Designing a minibinder around an exposed phenylalanine

A phenylalanine juts from a helix of our target, a carrier domain-containing protein from Anaerolineae, with greasy side chains and several aspartates nearby. The sequence used here may represent just one domain.

Target sequence: MDGKKLRCLRNARRCLANRKGSSIKKKDIKMDKKTIIEKLEKRIVSDILKEPGRTIAFDEALISSGLIDSFSMVDIALIVEDLFDVQIDDAELSADTFDTLDQLADLIQQRL

Starting binder, 64 residues: QFYFDLIFEEILDQARRKGWRILRIIERTSDRIELEARNKNGRIYIFIYRLEDGKLRIRIRRIN

Modelled complex:
Amino acid sequence: MDGKKLRCLRNARRCLANRKGSSIKKKDIKMDKKTIIEKLEKRIVSDILKEPGRTIAFDEALISSGLIDSFSMVDIALIVEDLFDVQIDDAELSADTFDTLDQLADLIQQRL
Amino acid sequence: QFYFDLIFEEILDQARRKGWRILRIIERTSDRIELEARNKNGRIYIFIYRLEDGKLRIRIRRIN
């Protein structure tokens, strides 16, 4: 049963062969918490609140205050994945877990 | 009682505005809402809303 093989990976191999590998050593420096908070704030303000120029304090309640709705909690998790390549587990998708940027940044930093 | 009905209506409005499709309402009582919804990317989540001591508590669980 040798079926026709899909050769999409052939194009990926050419892309991989053209990629100049970077040293893992260049990625040893952990991003500090302040930088994580600043990146999160910028994306949340622009993409979710749609209020560019607004600031969010690191300890300001996002969800329990009503600033961020429940569907936007999922959008925040997707932003985290996009920015930091970190996935938020089911047990962590709650208002108790990331109601502030400070909480989110702690969680992200532990996963980097 | 009447606050939770308003919250349910707001949840439905937010889902429409943000492109979420509500697939089913699993439970709706005076102090609990549980629903299943799909986002624009096809991801499916369970949303659980509970009214406890005058506070709205939210938990979300990814299914797929």

Believable as they may look, all the structures and binding effects here are computed, not measured.

That phenylalanine is Phe71. The starting binder surrounds it with Ile11, Gln14 and Ala15 from its helix, Trp20 from a loop and Phe47 from its sheet, while its fourth strand runs alongside the target's Leu93. Each round mutates the baseline, meaning the best binder so far, and is judged against it. Mutations always belong to the binder, and residues numbered above 64 always belong to the target.

1. Q: Would the binder be expected to bind better or worse after I60V+R62E? A: Neither, it should be similar. The shorter Val60 loses Ile60's contact with Val74 but keeps Met73, Leu93 and the backbone hydrogen bond to Leu93. Glu62 only grazes Asp90, which Arg62 holds through a backbone hydrogen bond. These losses seem affordable, and the baseline stays.

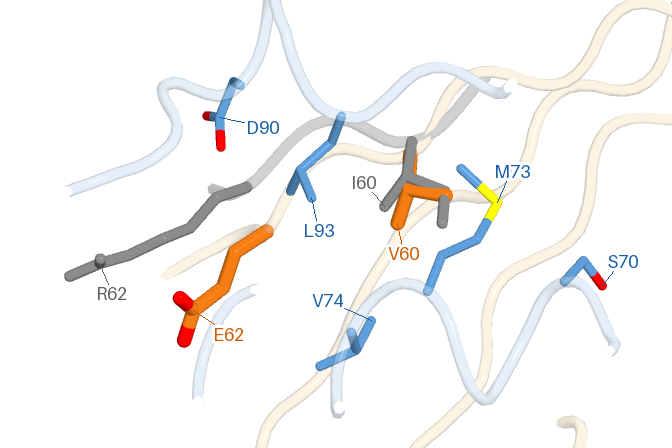
I60V+R62E near target Met73, Val74, Asp90 and Leu93, with old side chains in gray, new ones in orange and target residues in blue. The close-ups each come from a single predicted structure, whose polar contacts are dashed; the text counts only contacts that most of the models share.

2. Q: Does predicted binding survive A37Y+I60F intact? A: No, it weakens. Ala37 brushes Phe71, whereas Tyr37 finds no lasting partner. Phe60 keeps Val74 and Leu93, leaves Met73, and reaches Ala77 and Asp90. The whole binder sits differently, perhaps because the original arrangement cannot house the added bulk. Neither mutation is kept.

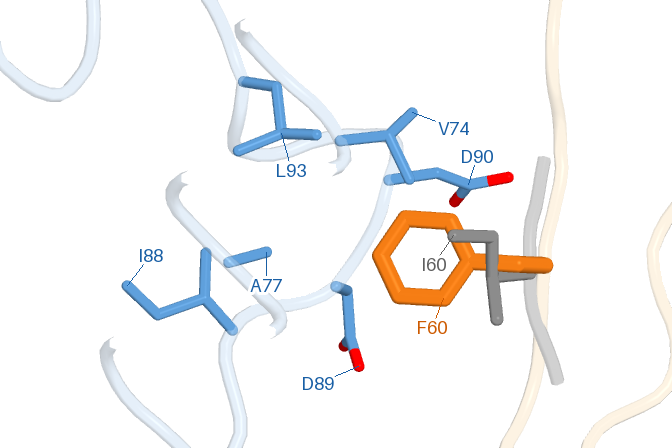
I60F near target Val74, Ala77, Asp90 and Leu93, with the old binder overlaid on the new pose.

3. Q: Is A15N+R59S a predicted gain, loss or neutral change for binding? A: A large loss. The variant cannot be placed reliably on the target. In the baseline, Ala15 nestles against Phe71, while Arg59 only skims Ala91, Leu93 and Ser94. A larger, polar asparagine beside the ring is the likelier culprit, though the pair cannot be separated. Both are dropped.

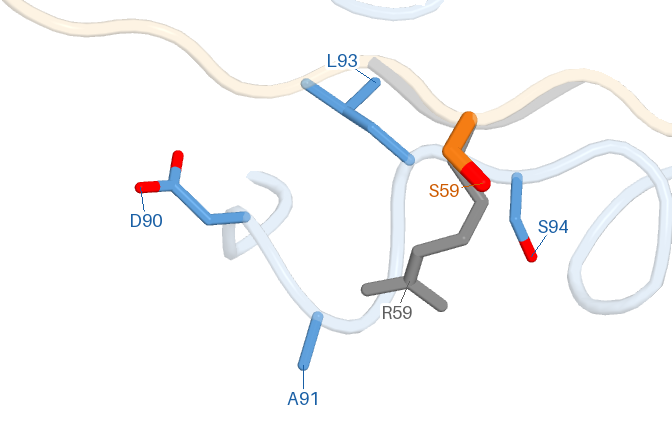
R59S near target Ala91, Leu93 and Ser94, with the variant overlaid on the baseline's pose.

4. Q: Does N41R+R62Q improve modelled recognition of the target? A: Yes, recognition improves. Asn41 hardly reaches Leu78, but Arg41 lies against it and forms a salt bridge with Asp82. Gln62 retains the backbone hydrogen bond to Asp90. The new arginine contacts plausibly outweigh what disappears: backbone bonds from Ile58 to Ala95 and Ile60 to Leu93, and Arg61's hold on Asp90. This becomes the baseline.

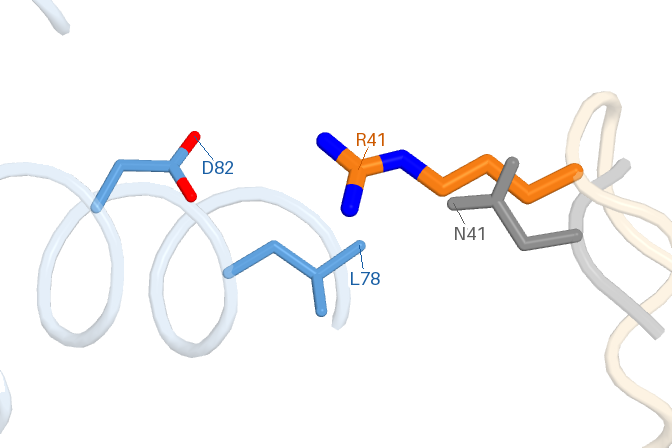
N41R with target Leu78 and Asp82.

5. Q: Should binding be better or worse after R61E+Q62Y? A: Much worse, by prediction, with no dependable binding geometry. In the baseline, Arg61 sits at the fringe of Asp90 and Gln62 bonds to it through the backbone. Glutamate could bring an unwelcome negative charge near that aspartate, and tyrosine could crowd the strand's end. We keep the baseline.

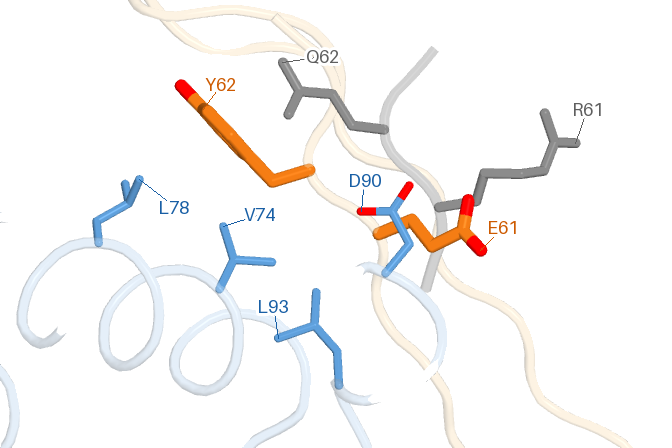
R61E+Q62Y near target Leu78, Asp90 and Leu93, with the variant overlaid on the baseline's pose.

6. Q: Does modelled binding come through I11V+R43M intact? A: No, it weakens. Val11 still touches Phe71, Met43 settles onto Leu78 where Arg43 only brushes it, and Arg61 regains Asp90. However, Arg41 loses Leu78. Methionine may simply displace a useful neighbor, or the smaller valine may cover the ring less well. The pair is discarded.

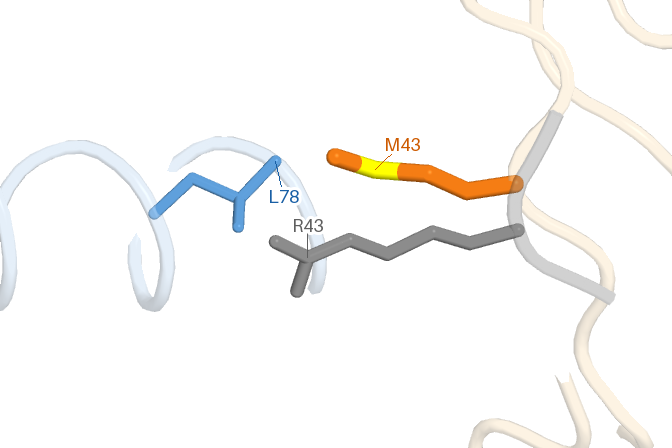
R43M with target Leu78.

7. Q: Gain, loss or neutral: what is predicted for L35I+I58V? A: Gain. Leu35 has no consistent target contact, but Ile35 joins the group around Phe71. Val58 keeps Ile58's contact with Ser70 and adds Met73. Both new residues branch close to the backbone, which suits strands, and either could supply the benefit. Both enter the baseline.

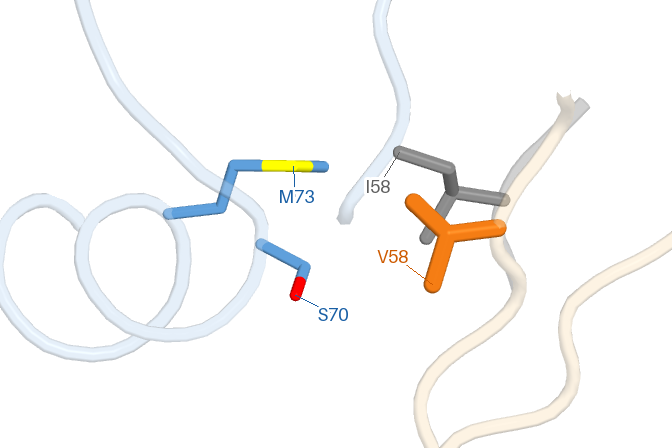
I58V with target Ser70 and Met73.

8. Q: Is I11Y+F47Q expected to improve recognition? A: No, it worsens sharply, and no convincing complex emerges. Baseline Phe47 spans Ser70, Phe71 and Val74, while Ile11 flanks Phe71. Swapping the central ring for a polar amide while enlarging its neighbor probably disrupts this hydrophobic cluster. Neither is retained.

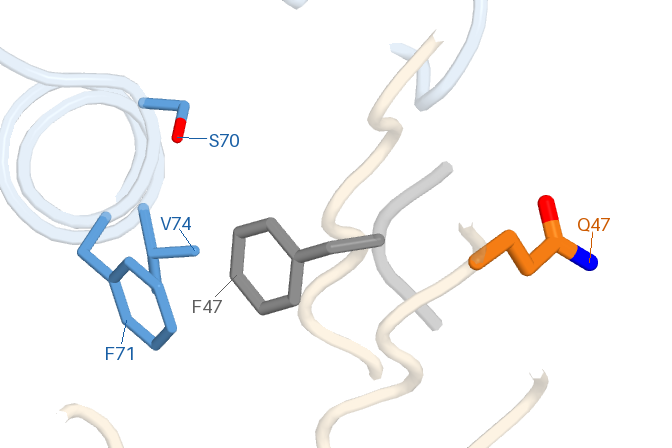
F47Q with target Ser70, Phe71 and Val74.

9. Q: Would R57S+I60M make predicted binding better or worse? A: Worse. Ser57 gives up Arg57's salt bridge with Asp96, although Arg59 steps in to form one. Met60 touches Met73, Val74 and Leu93, just as isoleucine does. With so much preserved, the contacts offer no clear explanation. The baseline stands.

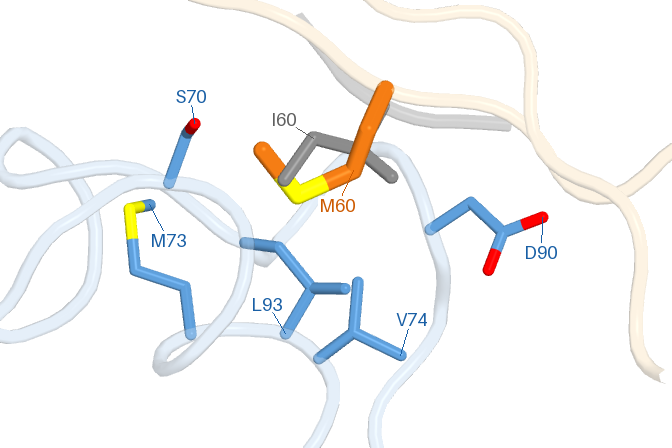
I60M near target Met73, Val74 and Leu93.

10. Q: Does binding survive W20F+R61Y intact in the prediction? A: No, it weakens. Phe20 meets Phe71 and Val74 as Trp20 does, and Tyr61 makes fuller contact with Asp90 than Arg61. The partners alone do not account for the decline, though phenylalanine offers less surface and tyrosine lacks arginine's positive charge. Both are set aside.

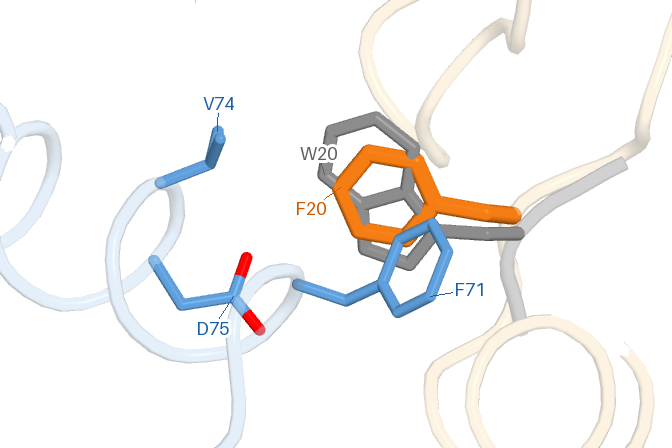
W20F with target Phe71, Val74 and Asp75.

11. Q: How should A15L+I35L be labelled for predicted binding: gain, loss or neutral? A: Loss, and a large one, with the binder's placement left uncertain. Baseline Ala15 and Ile35 both touch Phe71. Leu35 merely restores a residue that earlier designs accommodate, so suspicion falls on Leu15, which may be too big for the space. The baseline is unchanged.

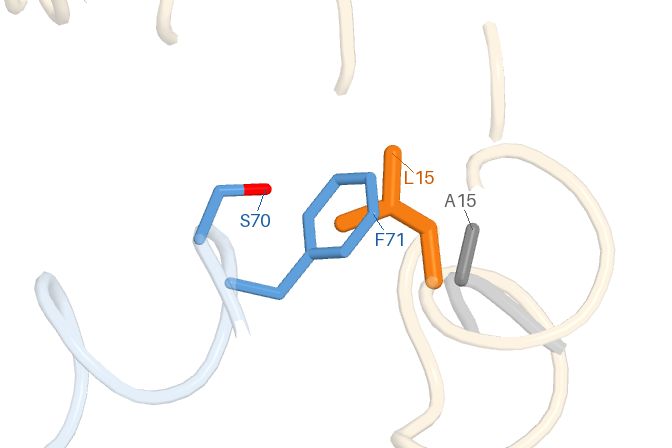
A15L near target Ser70 and Phe71, with the variant overlaid on the baseline's pose.

12. Q: Does W20M+Y49I confer better predicted recognition? A: No, it is far worse, and the variant has no trustworthy docking position. In the baseline, Trp20 covers Phe71 and Val74, and Tyr49 rests against Ser70 and hydrogen-bonds to it. The replacements remove both aromatic surfaces and the tyrosine hydroxyl, any of which could matter. Neither carries forward.

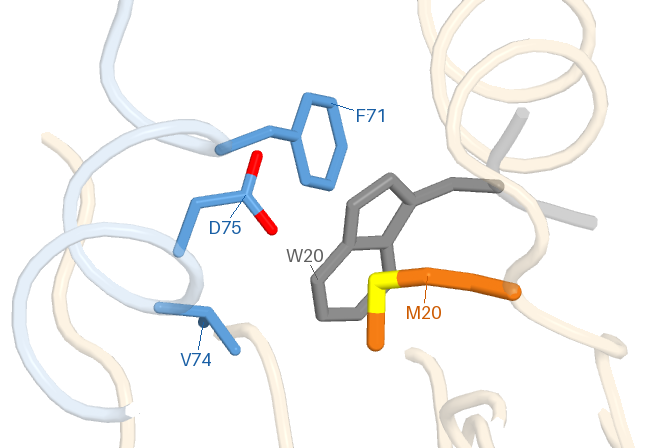
W20M with target Phe71, Val74 and Asp75.

13. Q: Is binding expected to be better or worse after I11W+Y49R? A: Far worse. No reliable complex forms in the model. Tryptophan is much bulkier than the Ile11 that borders Phe71, and a flexible, charged arginine may be a poor substitute for Tyr49 against Ser70. Crowding is plausible, but either change could be responsible. Both are dropped.

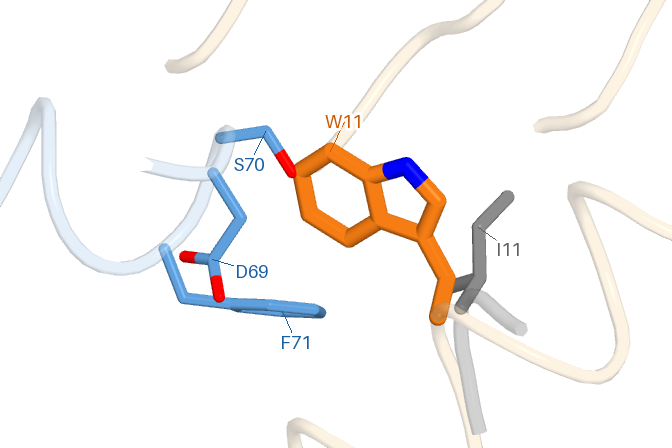
I11W near target Asp69, Ser70 and Phe71, with the variant overlaid on the baseline's pose.

14. Q: Does computed binding withstand R41K+R43F? A: No, it weakens greatly. Lys41 keeps the positive charge, yet loses the Asp82 salt bridge and only skims Leu78. Phe43 gives up Arg43's light contacts with Leu78 and Glu81. This suggests that arginine's reach and broad hydrogen-bonding tip matter here beyond charge alone. The baseline keeps both arginines.

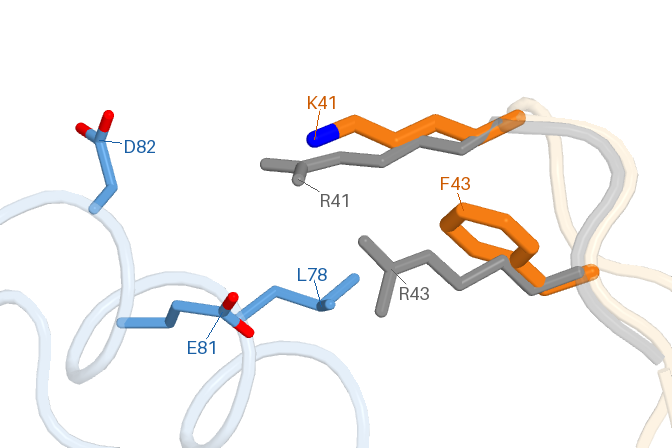
R41K+R43F with target Leu78, Glu81 and Asp82.

15. Q: Does the prediction make A15I+V58P a gain, a loss or neutral? A: A large loss, with no credible placement on the target. Isoleucine adds bulk where Ala15 meets Phe71. Proline, which lacks a backbone NH, may distort the strand that presents Val58 to Ser70 and Met73. Every larger residue tried at position 15 fares badly, though always alongside another mutation. The pair is not kept.

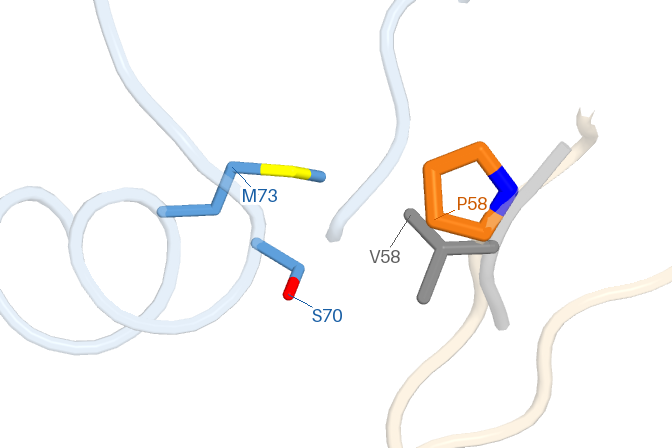
V58P near target Ser70 and Met73, with the variant overlaid on the baseline's pose.

16. Q: Should Q14D+V58H improve recognition of the target? A: No, predicted recognition falls steeply. Gln14 lies against Asp69 and Phe71. Asp14 keeps the ring contact but puts its negative charge close to Asp69, which probably repels it. His58 retains Ser70 and loses Met73, giving up a hydrophobic contact. We stay with the baseline.

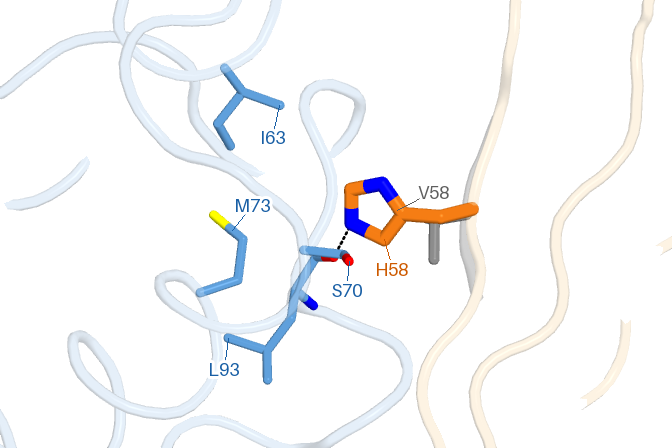
V58H near the target's Ile63, Ser70, Met73 and Leu93.

17. Q: Would the binder be predicted to bind better or worse after I25V+K55E? A: Better. Neither position holds a persistent target contact, before or after. Elsewhere, Trp20 gains a hydrogen bond to Asp75, Ile60 loses Met73, and the binder's Lys40 comes near the target's like-charged Lys50. A subtle repositioning may help, but the contacts do not settle why. This is the new baseline.

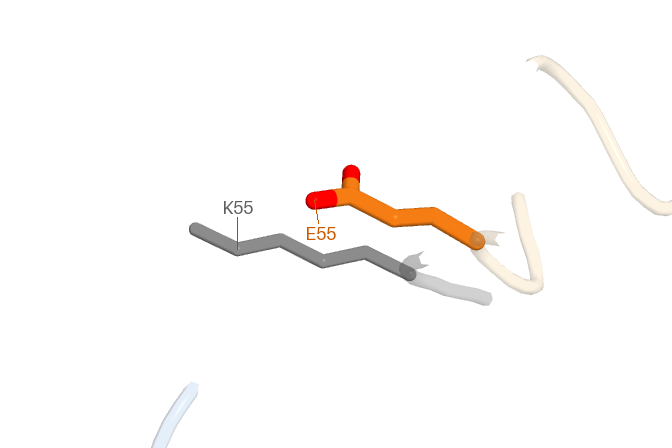
K55E, with no target residue close enough to be drawn.

18. Q: Is binding expected to survive E9D+K18N intact? A: Yes, it stays about the same. Position 9 remains clear of the target. Lys18 makes a salt bridge with Asp69 and a hydrogen bond to Ser72, whereas Asn18 hydrogen-bonds to both and touches Phe71. A neutral polar group can apparently stand in for the charge. Without a gain, the baseline remains.

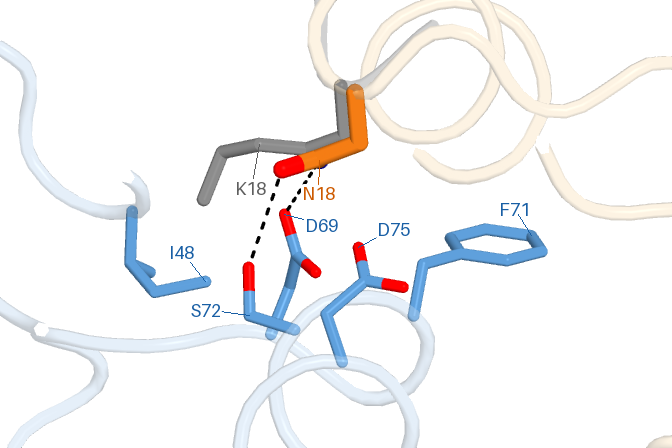
K18N near target Asp69, Phe71 and Ser72.

19. Q: Is W20F+R41S a gain, a loss or neutral for modelled binding? A: A large loss. Phe20 keeps Phe71 and Val74 but, lacking tryptophan's ring NH, loses Asp75. Ser41 abandons Leu78 and the Asp82 salt bridge. Lys18 gains Phe71, Ile60 recovers Met73 and its backbone bond to Leu93, and binder Lys40 no longer sits near target Lys50, but these apparently cannot compensate. Neither mutation is kept.

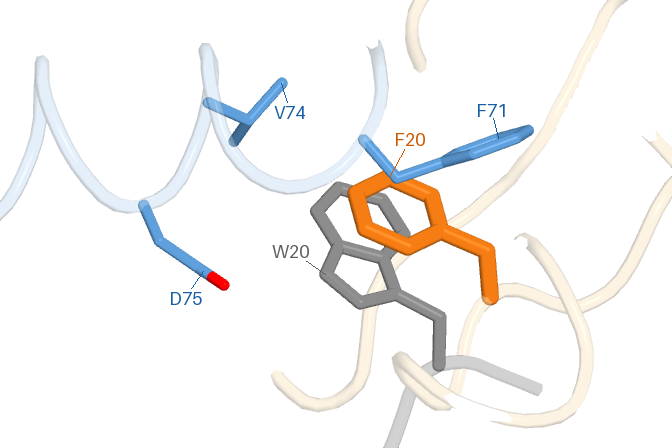
W20F with target Phe71, Val74 and Asp75.

The best design comes from round 17 and carries I25V+L35I+N41R+K55E+I58V+R62Q. Its interface is confidently modelled, and it is predicted to bind far better than the starting binder.

Final binder: QFYFDLIFEEILDQARRKGWRILRVIERTSDRIEIEARNKRGRIYIFIYRLEDGELRVRIRQIN

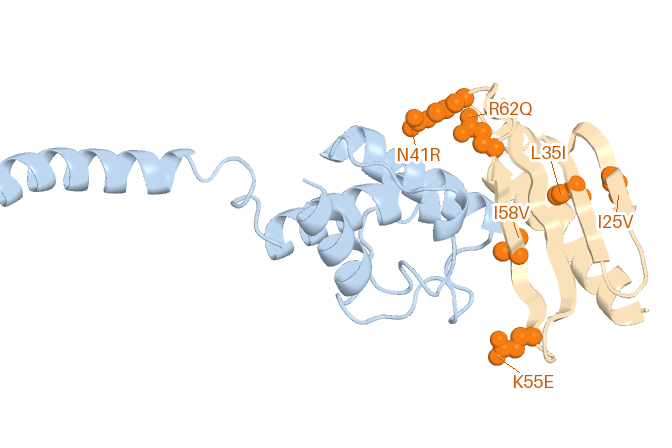
The whole final complex, with the target in pale blue, the binder in pale orange and side chains that differ from the start as orange spheres.

So what does this target want? Since the mutations come in pairs, individual preferences are inferences. Above all, the predictions favor a fitted hydrophobic pocket for Phe71: a small Ala15, medium-sized Ile11 and Ile35, and aromatic Phe47 and Trp20. The tryptophan also offers a hydrogen bond to Asp75. Nearby, Tyr45 covers Val74 and Tyr49 hydrogen-bonds to Ser70. On the fourth strand, compact branched residues are favored, with Val58 against Ser70 and isoleucine or valine at position 60 against Leu93.

Around that core, the predictions favor partners for the target's aspartates. Arg41 bridges to Asp82 and shares Leu78 with Arg43, Arg57 pairs with Asp96, and Gln62 makes a backbone bond to Asp90. Asp69 suits a neutral Gln14 and a hydrogen-bond donor at position 18, either lysine or asparagine.

The changes to avoid, going by the predictions, are extra bulk at positions 11, 15 and 60, replacing the aromatics at 20, 47 and 49, shortening Arg41, putting proline or histidine at 58, and placing a negative charge beside Asp69.